User: What is the target, and where does the binder sit?

Model: It is the MntA family adenylyltransferase antitoxin of a type VII toxin-antitoxin system from an unclassified Pseudoalteromonas. The binder, a nanobody, sits on a mostly helical surface. All structures and binding effects here are predictions, not experimental results.

User: These are the sequences, each numbered sequentially rather than by an antibody scheme.

Target: MIEKEKIIVQCLREKIPTLTLVYLFGSRADGSNTTKSDYDVAILTSQPLDNYQRFTIAQELAIRLDCDVDLVDLRQASTVLKMQVASTGRLLFGEKIEDDTFSAAAYSMYAHLQEQRRDVVDAYIQGVKDE

Starting nanobody: EVQLVESGGGLVQPGGSLRLSCAASGRTISDYIMGWFRQAPGQEREFVALISRSGDVTDYSDSAKGRFTISRDNAKNTVYLQMNSLKPEDTGVYFCAAIRLRGGPRMYWGQGTQVTVSS

A model of the two together, with the target as the first chain:
């Protein structure tokens, strides 16, 4: 794990006692980054994290890294974003079982979302026919 | 690449049971989320059941909940779907899927096994 990634994990663990997972995602995770690229960091916590607290932690990370930081709270993230993190992210901190649980839940939510969309389209088509 | 072969399909009366098996080769399934999907004629493939890599997390479609149970045996490189209280609506081809999310989502499919529920 490179030095900047150690800084991210250390800062987050200091500030968030309920931290369970940290992912790096985006260009820094897939290696397409430049030296000026943002750090896209996603976290999961066992208890809800206050949005103002998350904002202030992101600002401290940006100072320590000398780089913009986007700090994503996976509890609040969309299904699409959860899937992006699970599929393209790199785990920086957390137990293997926690990573497995998050990844399976993200895919499950995605699969259910596709099922719900199908039902809505079918209902619309049936309503048009009855008119 | 992982290769998947489903078995256990057949003709069954409403209220009956079937147990589907999915034997994997080429790669161990321990690194894959495993799932079952089904497809009725003229319909898109739909989600049925999912099981995490460790087996600790399972999930089901609304139509499968309470009637179907997914399980995995990583030592035998095999995934199962126990289907109870079968209904005519469950008729279709059932596909086993191995799902790898890391490096972008990839789905690996078996050839499918036919399940027909009719009186």

Each mutant is compared with the parent, the best design so far. What does Arg102Pro in the binder's CDR3 do?

Model: Arg102 only grazes target Ala86, Ser87 and Asp99. The replacement is predicted to be neutral and is not kept. Proline just brushes Ser87, so there is probably little to lose in this pose.

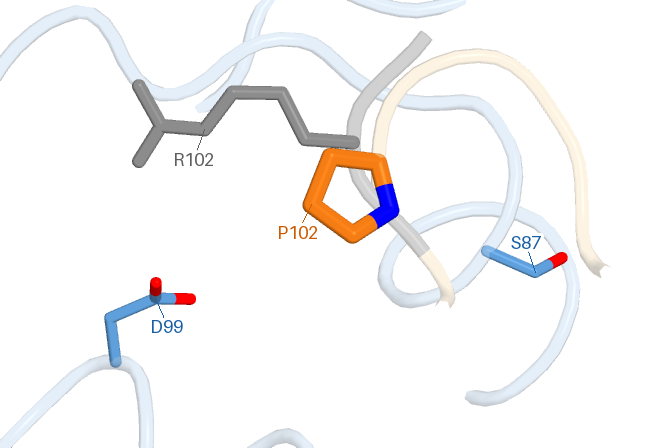
Arg102Pro near target Ser87 and Asp99, with the old side chain gray, the new one orange and target residues blue. Each close-up shows one of several predicted models, with close polar atoms joined by dashes; the description keeps to bonds found in a majority of the models.

User: And Arg53Met in CDR2?

Model: Arg53 forms salt bridges with target Asp99 and Asp100. Methionine is predicted to strengthen binding, making this the parent. It retains arginine's packing and backbone hydrogen bond with Asp100 but loses the salt bridges, so the contacts leave the gain unexplained.

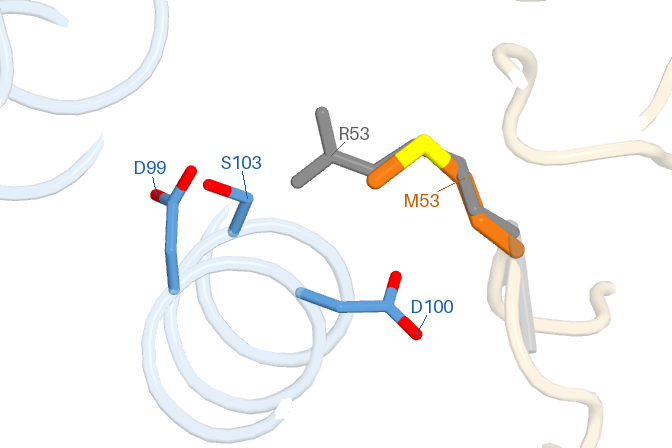
Arg53Met with target Asp99, Asp100 and Ser103.

User: What about Leu101Met in CDR3?

Model: Leu101 lies against target Met83, Ala86, Ser87, Ser103 and Tyr107. Predicted binding is about the same, so leucine stays. Methionine still reaches Met83, Ala86 and Tyr107, suggesting that either hydrophobic side chain serves.

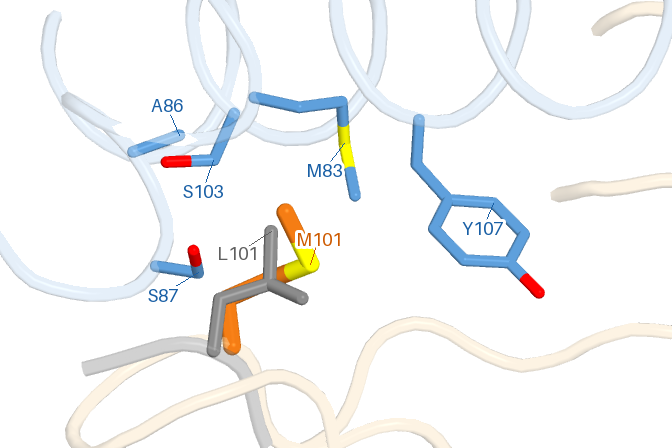
Leu101Met among target Met83, Ala86, Ser87, Ser103 and Tyr107.

User: How does Arg102Met fare?

Model: In this parent, Arg102 hydrogen-bonds to the target's Gly89 backbone and pairs with Asp99. The replacement is predicted to weaken binding. Methionine makes only glancing contacts, apparently giving up both polar interactions without adding useful packing.

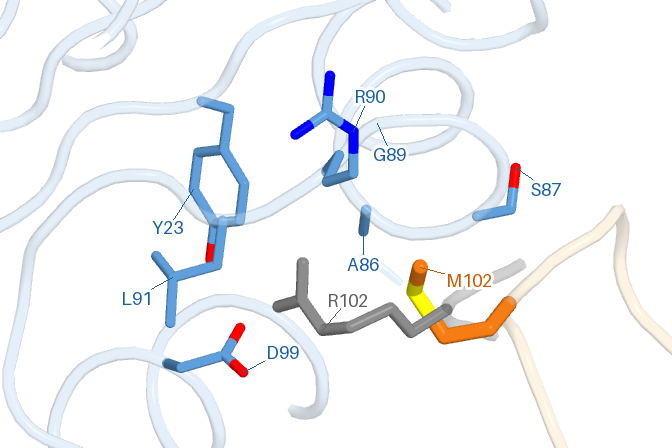
Arg102Met near target Ala86, Ser87, Gly89 and Asp99.

User: What happens with Ser52His in CDR2?

Model: Ser52 hydrogen-bonds to target Asp100. Predicted binding is much weaker with histidine, and no reliable pose emerges. The ring may be too large for the space.

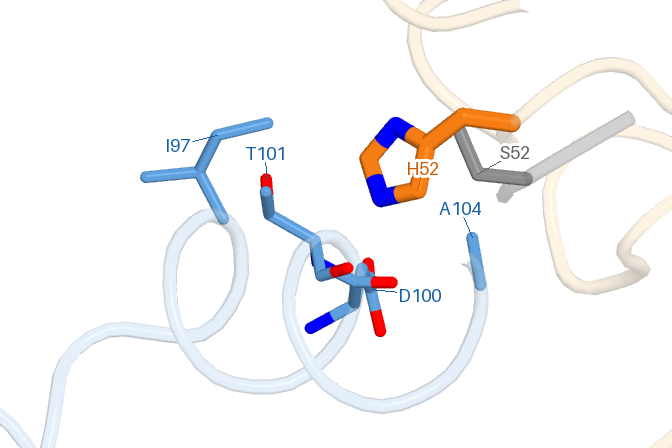
Ser52His with target Ile97, Asp100, Thr101 and Ala104.

User: And Leu50Glu, also in CDR2?

Model: Leu50 rests on target Tyr107 and Ser108. Glutamate is predicted to be strongly deleterious, leaving the binder's placement uncertain. Burying a charge in place of a hydrophobic contact is a likely cause.

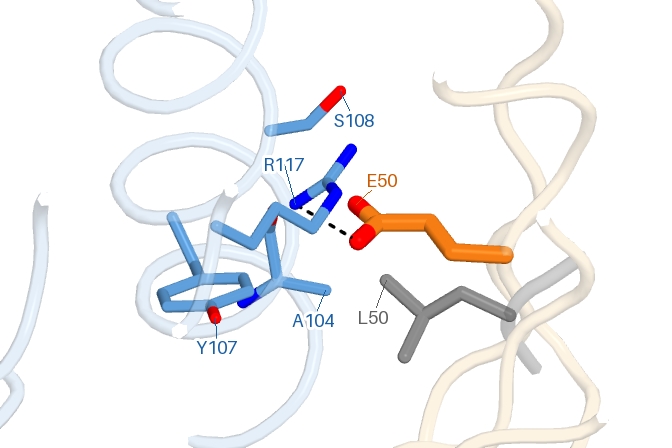
Leu50Glu near target Ala104, Tyr107 and Ser108.

User: What does Met107Glu in CDR3 do?

Model: Binder Met107 packs against target Tyr107. The replacement is predicted to improve binding and is carried forward. Glutamate hydrogen-bonds to that tyrosine, and binder Arg102 gains hydrogen bonds to the target's Val85 and Ala86 backbone. Both changes may contribute.

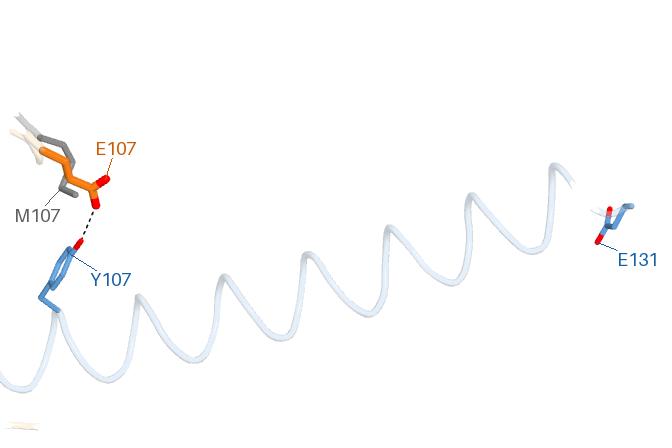
Met107Glu with target Tyr107 and Glu131.

User: How about Ile33Gly in CDR1?

Model: Ile33 sits against target Ser103 and Ala104. Glycine is predicted to impair binding severely, and the complex cannot be modelled with confidence. Removing the side chain probably leaves a gap against the helix.

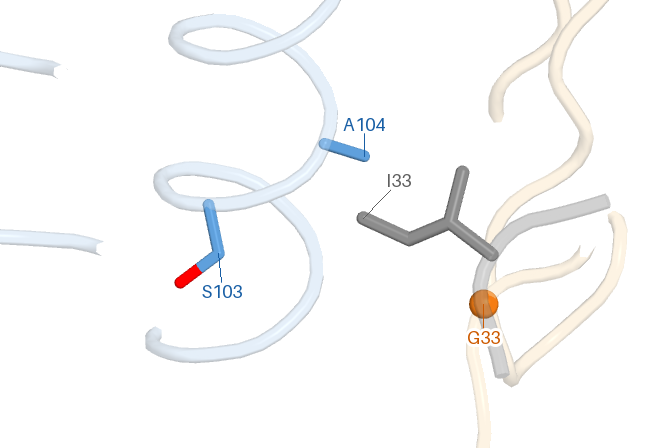
Ile33Gly beside target Ser103 and Ala104.

User: What comes of Arg102Tyr?

Model: Arg102 now hydrogen-bonds to the backbone of target Val85, Ala86 and Gly89, and pairs with Asp99. Predicted binding is much stronger with tyrosine, and this mutant becomes the parent. The pose shifts, tyrosine packs against target Leu91, Lys96 and Asp99, and binder Asp31 gains a salt bridge to Lys96. The broad ring plausibly suits the nonpolar surface of Leu91 and the lysine's stem.

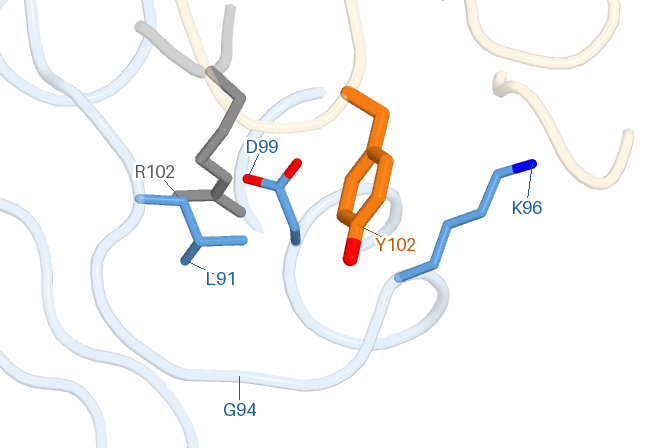
Arg102Tyr with target Leu91, Lys96 and Asp99, the old binder laid onto the new pose.

User: And Arg100Glu in CDR3?

Model: Binder Arg100 pairs with target Asp99, hydrogen-bonds to Ser103 and the Ala86 backbone, and lies along Tyr107. Reversing its charge is predicted to weaken binding greatly. Glutamate holds no lasting contact, probably because Asp99 repels it, and the binder shifts, losing its Asp31 salt bridge.

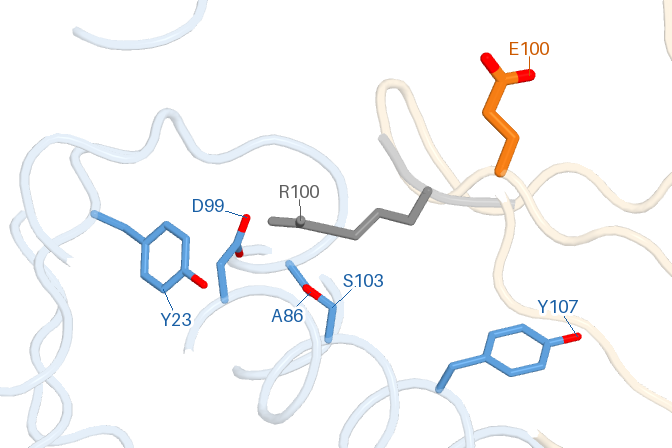
Arg100Glu with target Ala86, Asp99, Ser103 and Tyr107.

User: What about Gly103Phe in the same loop?

Model: The Gly103 backbone hydrogen-bonds to target Asp99 and the Leu91 backbone. Phenylalanine is predicted to be highly deleterious. The binder moves, and the residue bonds to the target's Ser87 backbone instead. The parent's close approach may need glycine's small size or flexibility.

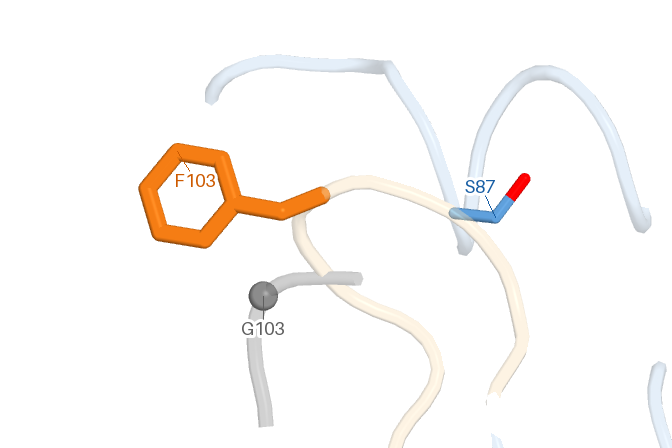
Gly103Phe near target Ser87, the old binder laid onto the new pose.

User: How does Tyr102Lys compare?

Model: Tyr102 packs against target Leu91, Lys96 and Asp99. With lysine, predicted binding is weaker. In an altered pose, it pairs with Asp99 and hydrogen-bonds to the Ala86 backbone, much as arginine does. These bonds seem worth less than the ring's packing.

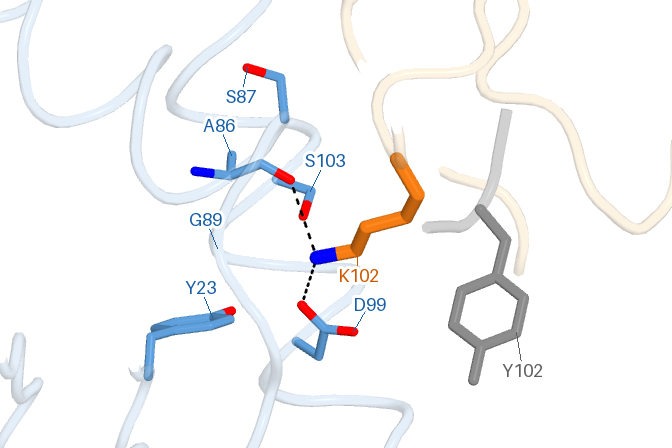
Tyr102Lys near target Ala86 and Asp99, the old binder laid onto the new pose.

User: And Tyr102Gly?

Model: This removes the same ring from target Leu91, Lys96 and Asp99, and is predicted to impair binding sharply. The pose changes, glycine makes backbone hydrogen bonds with target Ala86 and Ser87, and binder Arg100 loses its salt bridge. The ring may therefore also help position the loop.

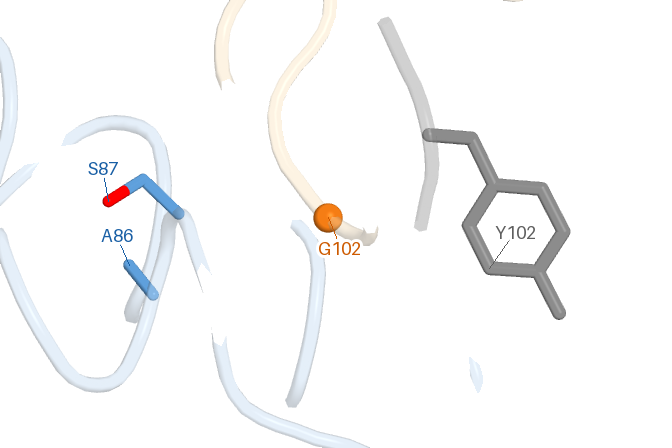
Tyr102Gly near target Ala86 and Ser87, the old binder laid onto the new pose.

User: What does Gly103Pro do?

Model: Gly103 links through its backbone to target Leu91 and Asp99. Proline is predicted to weaken binding. It only skims target Ser87 as the binder shifts, and the Arg100 salt bridge disappears. Its rigid backbone and missing amide hydrogen probably prevent glycine's bonding pattern.

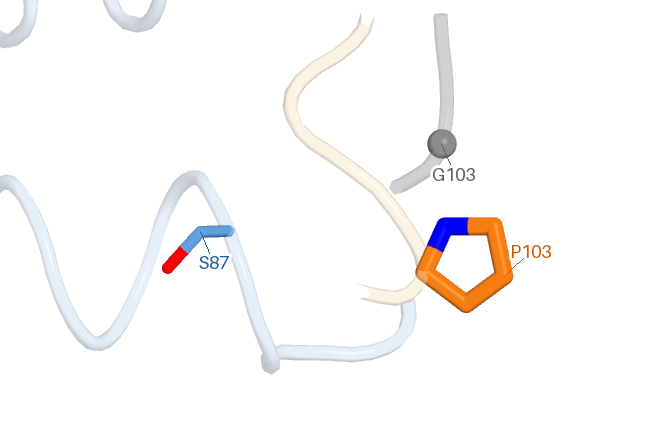
Gly103Pro near target Ser87, the old binder laid onto the new pose.

User: What about Leu50Glu in the current parent?

Model: Leu50 still contacts target Tyr107 and Ser108. Predicted binding is again far weaker, with no dependable pose. The replacements kept since do not appear to offset a charge here.

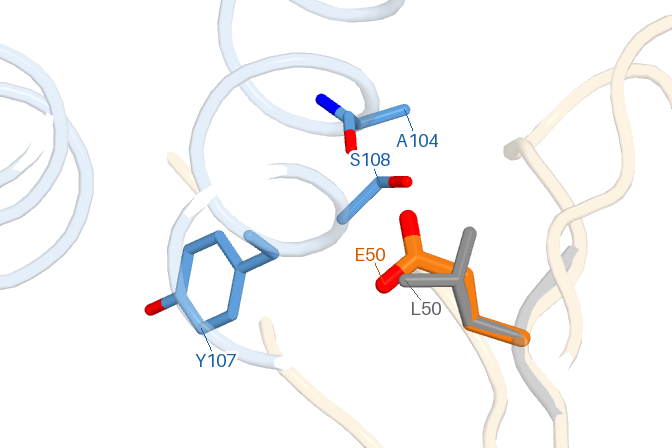
Leu50Glu near target Ala104, Tyr107 and Ser108, the mutant laid onto the parent's pose.

User: And Asp59His in CDR2?

Model: Asp59 packs against and hydrogen-bonds to target Ser108 and His112. Histidine is predicted to be strongly deleterious, and no convincing complex forms in the model. A bulkier ring probably cannot reproduce the carboxylate's bonds.

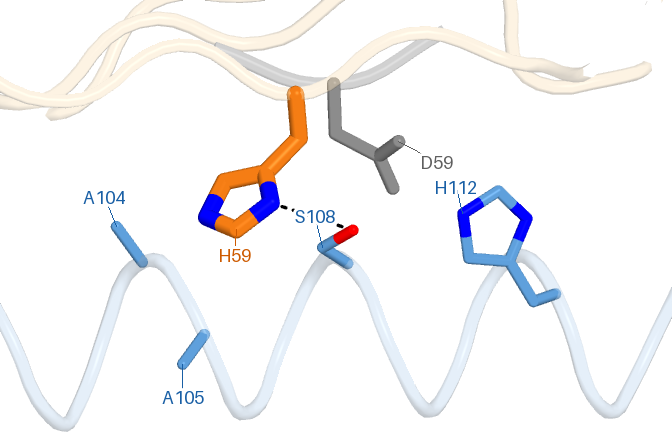
Asp59His with target Ala104, Ser108 and His112.

User: How does Ile33Arg fare?

Model: Ile33 remains against target Ser103 and Ala104. Arginine is predicted to weaken binding greatly, leaving the pose unresolved. Together with the glycine result, this suggests a snug space for a medium-sized hydrophobic side chain.

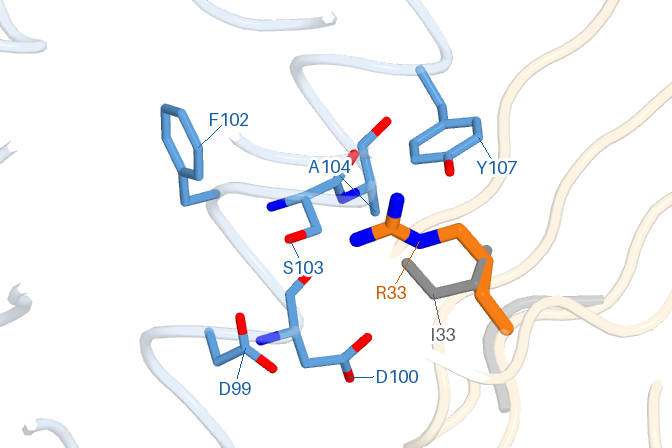
Ile33Arg near target Asp100, Ser103 and Ala104, the mutant laid onto the parent's pose.

User: Which design is best overall?

Model: Arg53Met + Arg102Tyr + Met107Glu, whose predicted binding is much stronger than the starting nanobody's, with a confidently modelled interface.

Final sequence: EVQLVESGGGLVQPGGSLRLSCAASGRTISDYIMGWFRQAPGQEREFVALISMSGDVTDYSDSAKGRFTISRDNAKNTVYLQMNSLKPEDTGVYFCAAIRLYGGPREYWGQGTQVTVSS

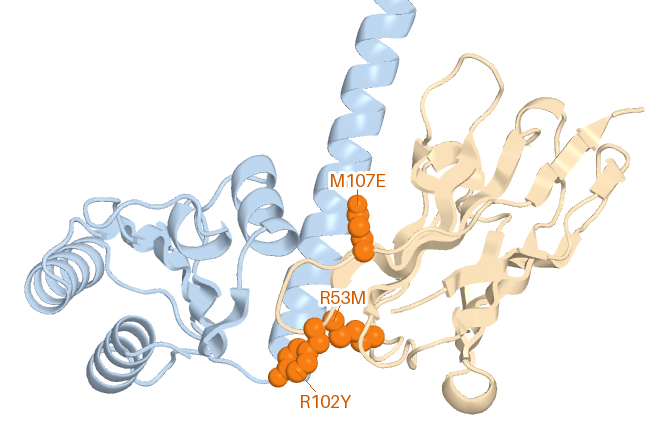
The final complex, target pale blue and binder pale orange, with side chains that differ from the start as orange spheres.

User: What does this target want from a binder?

Model: Along the target helix from Ser103 to His112, the predictions favor hydrophobic packing from binder Ile33 and Leu50, and hydrogen bonds from binder Asp59. In CDR3, they favor a positive Arg100 facing target Asp99, an aromatic Tyr102 against target Leu91 and Lys96, and Gly103 for close backbone bonding. Methionine is preferred to arginine at binder position 53, and glutamate to methionine at 107, while 101 tolerates leucine or methionine where tested.

The predictions argue against negative charge at binder positions 50 and 100, histidine at 52 or 59, glycine or arginine at 33, bulk or rigidity at 103, and giving up the ring at 102.